# Designing a nanobody against a sigma-24 subunit

The target is an RNA polymerase sigma-24 subunit of the ECF subfamily from Desulfovibrionales, possibly just one domain of it. The site is a mostly helical surface that mixes charged and hydrophobic side chains.

Target sequence: MEQWENQDDAWAVSRTLQGDTKAFSVIVRRYQGPIFRLMLRFSRDEHAAGELAQDAFVRAFERLESYDSKRRFFTWLYTLALNLARDHSRRYARTAFEHHGLELAGSDGGNDPLAILEGARLHDALRDLPPKYKEALALRYIEGMSLAEVAATLGLSMSGVKMRIHRALRMLRESYGENR

Starting nanobody: QVQLQESGGGLVQAGGSLTLSCAVSGLTDDGYPMGWFRQAPGKEREFVAAISWALGLKYYTDSVKGRFTISRDNAKNTVFLQMNSLKPEDTAVYYCAAKGRPSILGLTNPEEYDYWGQGTQVTVSS

In silico complex, binder last:
């Protein structure tokens, strides 16, 4: 295991800012999965998602001096990437959530047919939710963020994120037919 | 710190029933999936049942569908596996497991679970 792969985000950011640009590869390796999944939810195909993910990391590298070290780095990175993804989606007058939202959600269990089926079922159930609820559920249950991290990413208070998740789950259960 | 402790295993005749319990501490958020796995001698751990609190869905491997039921008592922080119509093929060490992060996916893969109990032996005699 490379010693750089075991260093925290603060180390990698500091080394990058000091001119050791290879240290930024730690950030890319660590977060390329989540950022690619985000971009797939806003893109029509994997090629476009890959380009957006690369753009997100280039943008993060360029703006690294503006990162507030009091925030968790991933939250800052994800917010930056989410804004880029939203700008892309508006330019094409469509949201790709409905086309690609969960295709890679079960990729960490890629040899498990139930993990793939569960991802497809979640995608189908999410289709009709308002975007703000889809985003909250994706961050919470697809990306595995804590409530505090979701709140920071979406600009919500802790009580606000709890309410949004609760409401989103209720809507999802009602759409899914789980009220029996 | 998260701790899981199974109980309720034992020897039972084929056709009989057992209820396994898993006492859970350190997990109070309903976002974390939990499941039961089993390992027969000389075999790999295999998925038995899981519960997704977020959606209220229960999943079972095909060989136990209709015979086993997973459930949870939030007041007691306890997860259960009710096992009915037991067969000799159900003989195994049964493990309770929990994920360390919110998730809806990867419920059947033991490598996706971060916390494990010590296991409880279930033996079904013919």
């Amino acid at each position: 295991m490379e010693q750089w792969e075991n260093q925290d985000d603060a180390w990698a950011v500091s080394r990058t800012l000091q001119g050791d640009t290879k240290a930024f590869s730690v950030i890319v390796r660590r977060y390329q999965g989540p950022i690619f999944r985000l971009m797939l939810r806003f893109s029509r195909d994997e090629h476009a998602a890959g380009e957006l993910a690369q753009d997100a990391f280039v943008r993060a590298f360029e703006r690294l001096e503006s990162y507030d070290s009091k925030r968790r780095f991933f939250t800052w990175l994800y917010t930056l990437a989410l804004n880029l993804a939203r700008d892309h989606s508006r330019r094409y007058a469509r949201t790709a959530f409905e086309h690609h939202g969960l295709e890679l959600a079960g990729s960490d269990g890629g040899n498990d047919p139930l993990a793939i089926l569960e991802g497809a079922r979640l995608h189908d159930a999410l289709r009709d939710l308002p975007p703000k609820y889809k985003e909250a559920l994706a961050l919470r249950y697809i990306e595995g963020m804590s409530l505090a991290e979701v709140a920071a990413t979406l600009g919500l208070s802790m009580s606000g994120v709890k309410m949004r998740i609760h409401r989103a789950l209720r809507m999802l259960r009602e759409s899914y037919g789980e009220n029996r | 710190q998260v701790q899981l402790q199974e109980s309720g295993g034992g020897l039972v005749q084929a056709g009989g029933s057992l209820t396994l319990s898993c006492a859970v501490s350190g997990l109070t958020d309903d976002g974390y999936p939990m499941g039961w796995f089993r390992q027969a001698p000389g075999k790999e751990r295999e998925f038995v049942a899981a519960i997704s609190w977020a959606l209220g869905l229960k999943y079972y491997t095909d060989s136990v569908k209709g015979r086993f039921t997973i459930s949870r008592d939030n007041a007691k922080n306890t997860v259960f596996l009710q096992m009915n119509s037991l067969k000799p093929e159900d003989t195994a060490v049964y493990y309770c497991a929990a994920k360390g992060r919110p998730s809806i996916l990867g419920l059947t893969n033991p490598e996706e679970y971060d916390y494990w109990g010590q296991g409880t032996q279930v033996t079904v005699s013919s």

Residues are numbered sequentially along each chain, without an antibody numbering scheme. All structures are computed, and every verdict on binding comes from a predicted score for the interface, not a measurement.

Each mutant is made from, and compared with, the best design so far, called the working design. Substitutions are always in the nanobody, which starts without a reliable pose on the target.

## Mutant 1

What does K58R do in CDR2? It leaves the score about level. Both side chains are positive, and neither gives a dependable pose to interpret. K58 stays.

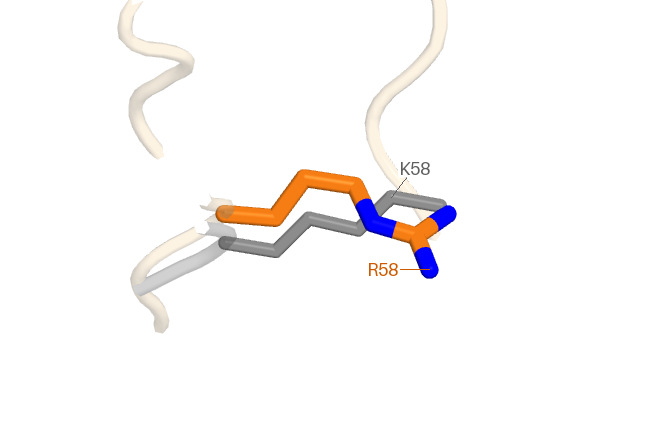
K58R, with no target residue near enough to draw; close-ups show old side chains in gray, new ones in orange and target residues in blue. Only one of the repeated predictions is pictured each time, with dashes for its possible hydrogen bonds; some don't hold up in repeat predictions, and the text doesn't count them.

## Mutant 2

How does G106S fare in CDR3? Predicted binding is essentially unchanged. Serine adds a hydroxyl and restricts the backbone, but the pose remains unsettled, and G106 stays.

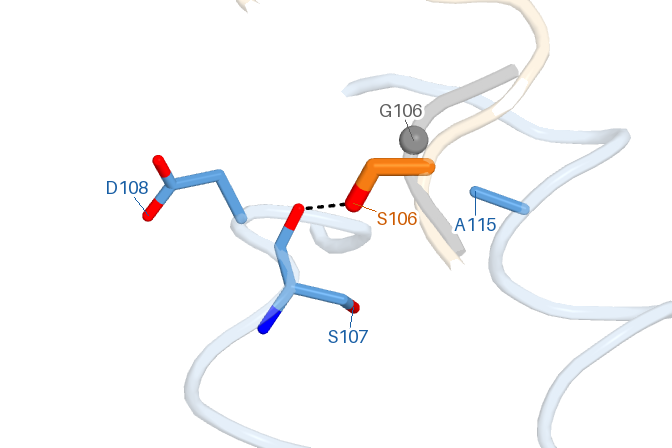
G106S with target S107, D108 and A115.

## Mutant 3

What about the neighboring L107Q? This mutant is a better predicted binder and becomes the working design. A credible pose appears, with Q107 grazing target D112 and A115. A polar amide may suit the acidic surroundings, but such light contact does not explain the gain.

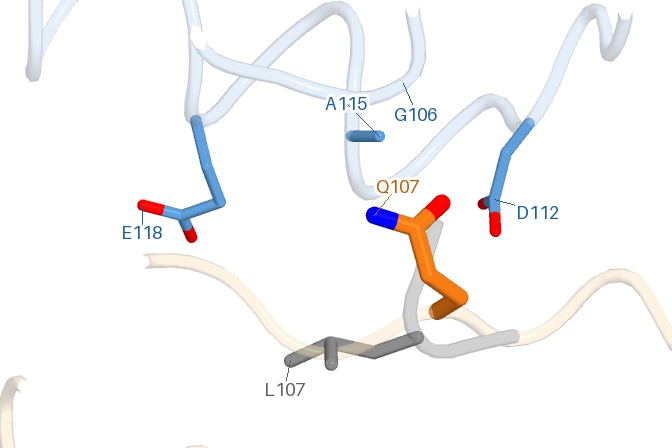
L107Q with target D112, A115 and E118.

## Mutant 4

Does L55I matter in CDR2? The score hardly moves. Both isomers rest against target L172, R173 and Y176, so either shape seems to fit. New contacts from binder I104 to target L172 and binder L105 to target A115 bring no net benefit. L55 stays.

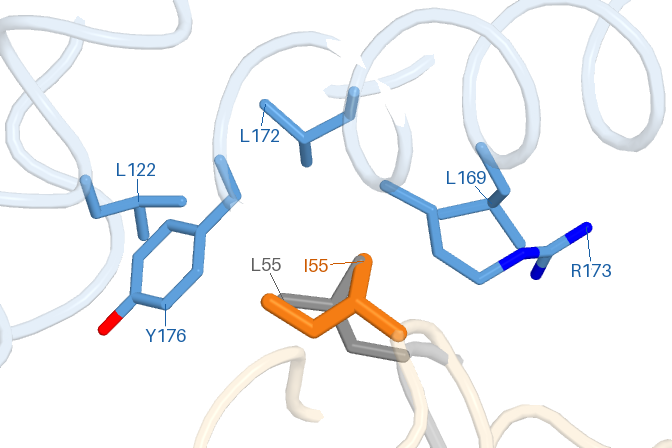
L55I with target L172, R173 and Y176.

## Mutant 5

And L55A at the same position? It is inferior by the score and is dropped. Alanine removes most of the side chain that lay against target L172, R173 and Y176, and the pose becomes uncertain. Since isoleucine is tolerated, this patch probably needs hydrophobic bulk.

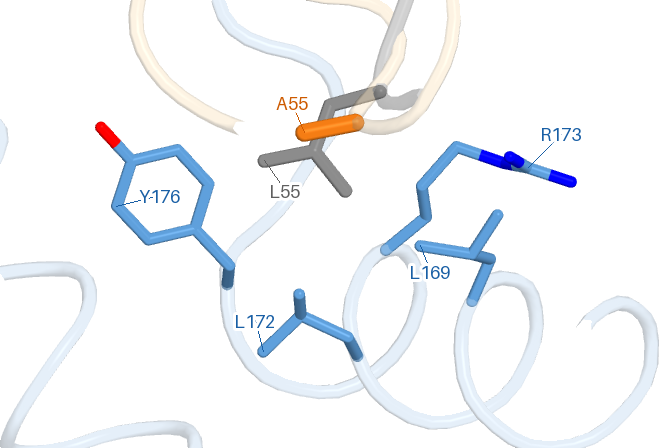
L55A with target L172, R173 and Y176.

## Mutant 6

What follows from P102T+E112Q in CDR3? The pair makes a better predicted binder, and both are kept. P102 lay against target R140, Y141 and G144; T102 retains the first two and hydrogen-bonds to the R140 backbone, for which proline has no donor. Binder E112 sat close to target D108, another acid, whereas neutral Q112 makes no lasting contact.

The pose shifts. Binder S103 gains a hydrogen bond to the target I142 backbone, L55 trades target R173 for Y141, and binder F47 replaces Y59 against target L114. Added hydrogen bonding and reduced repulsion could both help, but cannot be separated.

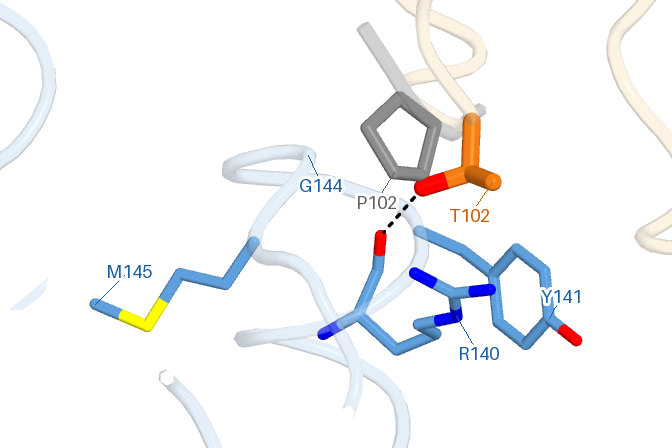
P102T with target R140, Y141 and G144.

## Mutant 7

How does A54H+G56D+S103A+L105F compare, with changes in CDR2 and CDR3? It is a far poorer predicted binder and is discarded. No reliable pose remains. A54 had nestled against target Y141 with its backbone bonded to R173, S103 had bonded to the target I142 backbone, and L105 had touched target R37, D108 and I142. G56 had no stable contact. Crowding by the two rings or loss of the serine hydroxyl might be responsible.

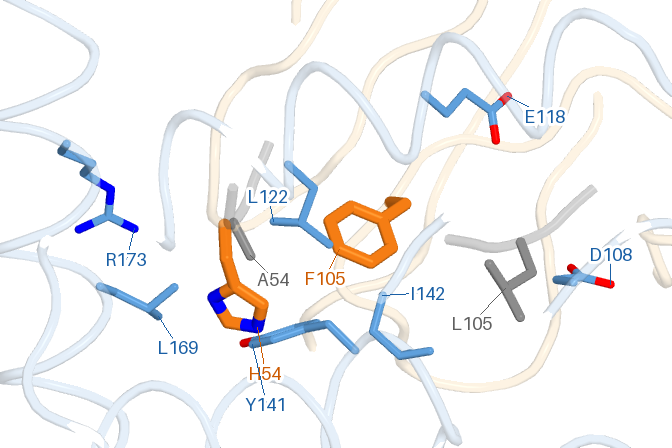
L105F and A54H laid onto the earlier design's pose, with target D108, Y141, I142 and R173.

## Mutant 8

What is the effect of T108V in CDR3? The mutant is inferior by the score, so T108 stays. Threonine hydrogen-bonds to target D112 and leans on L114. Valine has nearly the same shape but no hydroxyl, and the pose loses its definition, suggesting that the polar group matters here.

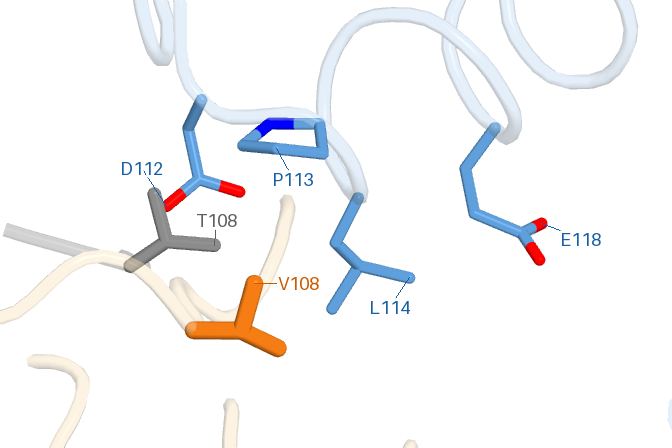
T108V with target D112 and L114.

## Mutant 9

Does T108I behave differently? It is a much poorer predicted binder and is also rejected. Again no dependable pose emerges. Isoleucine likewise lacks a hydroxyl for target D112, and its extra bulk may compound the loss.

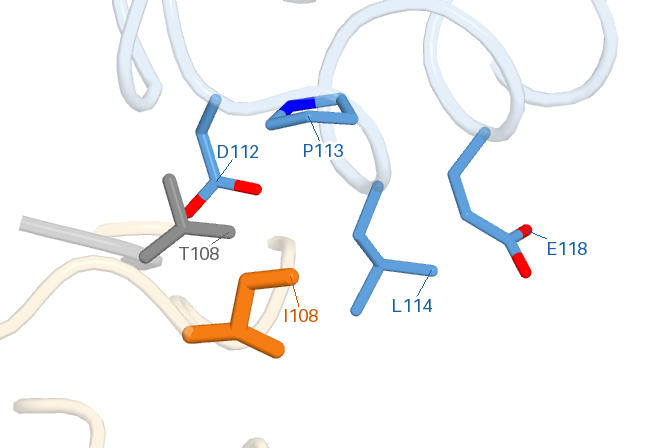
T108I with target D112 and L114.

## Mutant 10

What happens with I104D+G106P in CDR3? The pair is far inferior by the score, and neither is kept. I104 had contacted target L122 and I142 and shared a backbone hydrogen bond with Y141, while binder G106 brushed target D112, A115 and E118. The mutant has no settled pose. A charge among hydrophobic residues could be costly, as could proline's constraint on the loop.

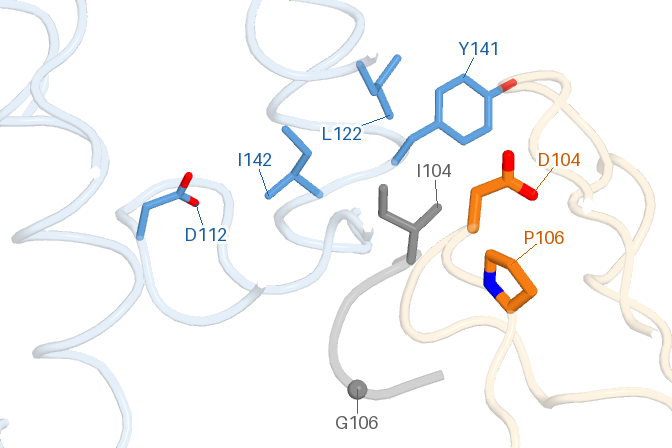
I104D and G106P with target D112, L122, Y141 and I142.

## Mutant 11

Where does L55F+Y59P+L105Q+N109I rank? It is a far poorer predicted binder and is set aside. In CDR2, L55 had met target Y141 and Y59 target E118. In CDR3, L105 had met target R37, D108 and I142, and N109 grazed target D112. The pose is now unreliable. Proline may disturb the strand at 59, and glutamine gives up hydrophobic character at 105, but no single cause is isolated.

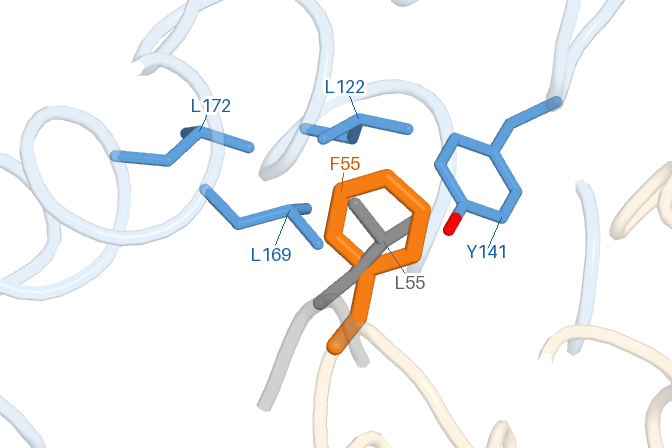
L55F with target L122, Y141, L169 and L172.

## Mutant 12

What does Y59W do in CDR2? It is superior by the score and joins the working design. Tyrosine lay against target E118, yet the larger tryptophan only skims it, and binder F47 loses its contact with target L114. These contacts do not account for the improvement.

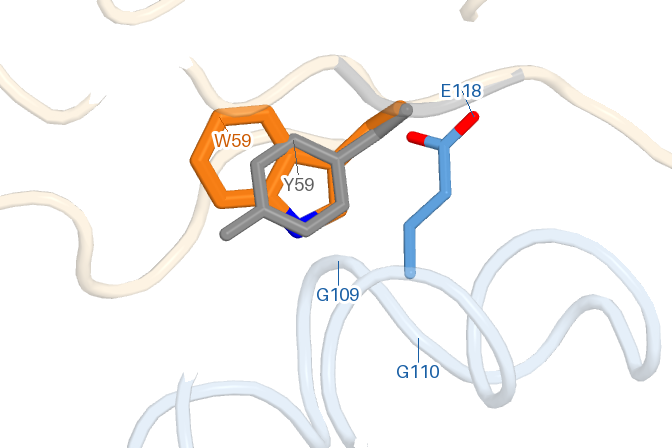
Y59W, with the old binder laid onto the new pose, beside target G109, G110 and E118.

## Mutant 13

How do the two positive charges of L57K+S103R fare? The mutant is far inferior by the score and is dropped. L57 in CDR2 had rested on target Y176, and S103 in CDR3 had bonded to the target I142 backbone. No credible pose survives. Long charged side chains may suit neither spot, particularly with target R37 near binder position 103.

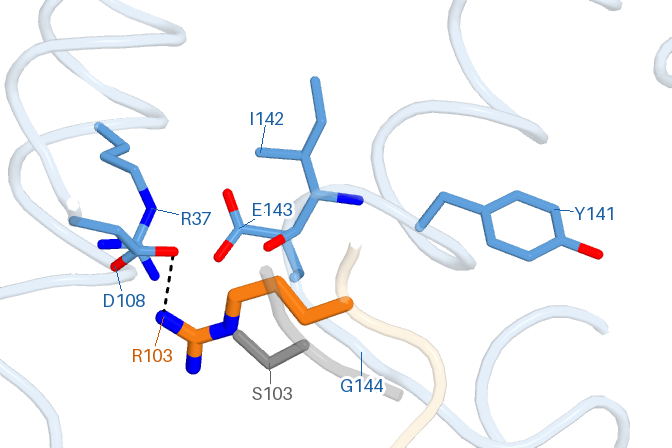
S103R with target R37, Y141, I142 and E143.

## Mutant 14

What comes of G31D+R101T+I104V+Q107L? It is a better predicted binder, and all four are carried forward, restoring the original L107. The pose shifts. In CDR1, G31 only grazed target Y141, whereas D31 presses against it, hydrogen-bonds to it and forms a salt bridge with target R140.

In CDR3, T101 brushes target G144, where R101 had no stable partner. V104 loses isoleucine's contact with target L122 but keeps the backbone bond to Y141. Neither residue at 107 holds a contact. D31 is a plausible contributor, though the gain belongs to the set.

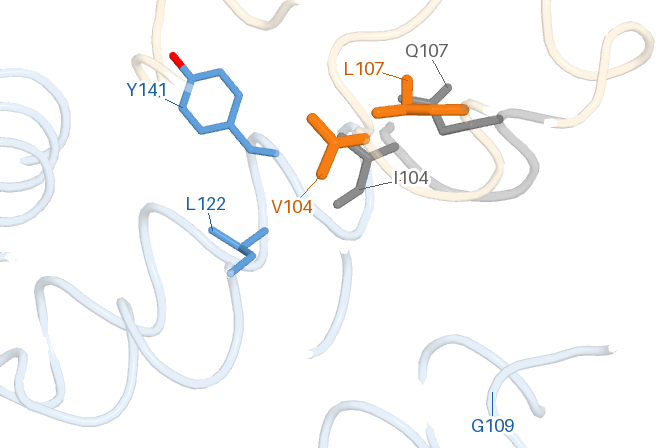
I104V and Q107L with target G109, L122 and Y141.

## Mutant 15

What does D31H change? Predicted binding is about the same, so D31 stays. Histidine keeps the hydrogen bond to target Y141 but loses the packing against it and the R140 salt bridge. The pose shifts, and binder L107 gains contact and a backbone hydrogen bond with target E118. The salt bridge seems dispensable, or its loss is offset.

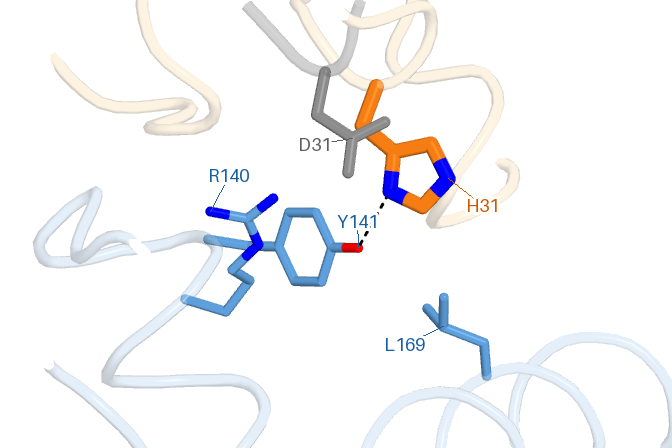
D31H with target R140, Y141 and L169.

## Mutant 16

Does G56S make a difference in CDR2? By the score it is comparable, and G56 stays. Glycine skims target Y176, while serine meets target R173 in a shifted pose. There appears to be room for a small side chain, but no reward.

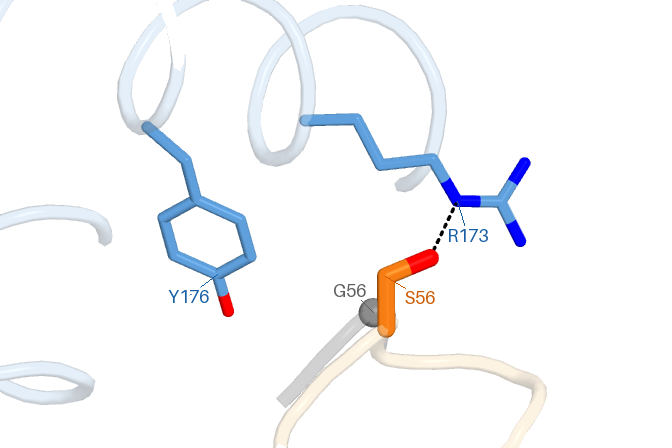
G56S with target R173 and Y176.

## Mutant 17

How does L105Y+T108I perform in CDR3? It is a poorer predicted binder and is not kept. Y105 retains leucine's contact with target R37 but trades I142 for A115. T108 has no steady contact in the working design, whereas I108 touches target L114 and bonds through its backbone to E118. Binder L107 also engages target E118. Despite the added contacts, leaving I142 may be costly, and isoleucine at 108 has already fared badly alone.

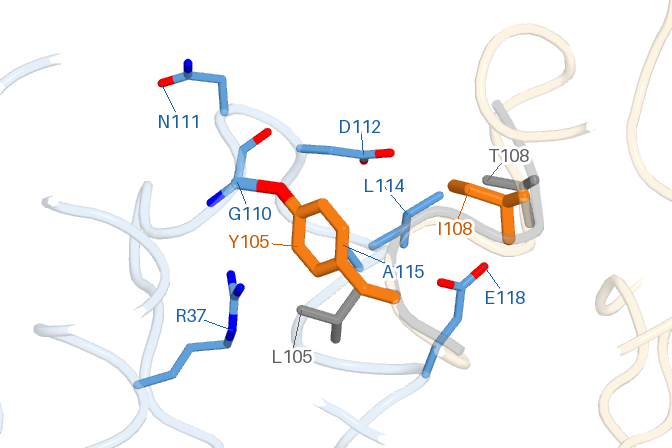
L105Y and T108I with target R37, L114, A115 and E118.

## The final design

Mutant 14 is the best overall, a far better predicted binder than the start, with a moderately confident modelled interface. It carries G31D+Y59W+R101T+P102T+I104V+E112Q.

Final sequence: QVQLQESGGGLVQAGGSLTLSCAVSGLTDDDYPMGWFRQAPGKEREFVAAISWALGLKWYTDSVKGRFTISRDNAKNTVFLQMNSLKPEDTAVYYCAAKGTTSVLGLTNPEQYDYWGQGTQVTVSS

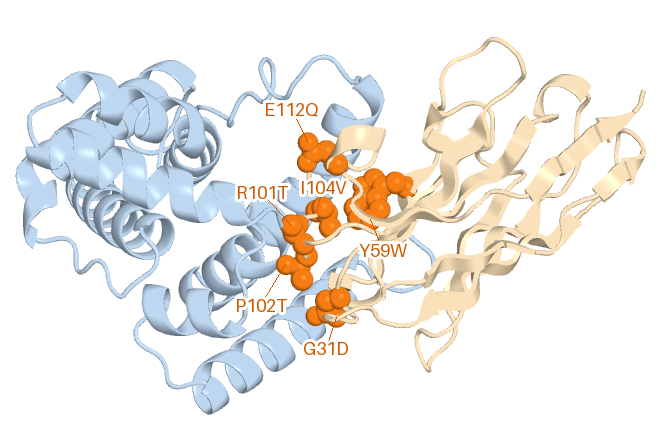
The final complex, with the target pale blue, the binder pale orange and side chains that differ from the start as orange spheres.

## What this target wants

The predictions favor a CDR3 that hydrogen-bonds to the target backbone at R140, Y141 and I142. Small hydroxyl-bearing T102 and S103 and the backbone of aliphatic V104 supply those bonds, while L105 covers target R37 and I142.

In CDR2 they favor small A54 beside target Y141 and R173, a leucine-sized hydrophobe at 55 against target L122 and Y141, and L57 on target Y176. Tryptophan is preferred at 59, and in the final model it hydrogen-bonds to target E118. In CDR1, D29 and D31 pair with target R140, although histidine, which also bonds to Y141, serves about as well at 31.

The predictions disfavor alanine at binder position 55 and valine or isoleucine at 108. With less certainty, because these were tested only in combinations, they argue against charges at 57, 103, 104 and 112, proline at 59 and 106, and replacing L105.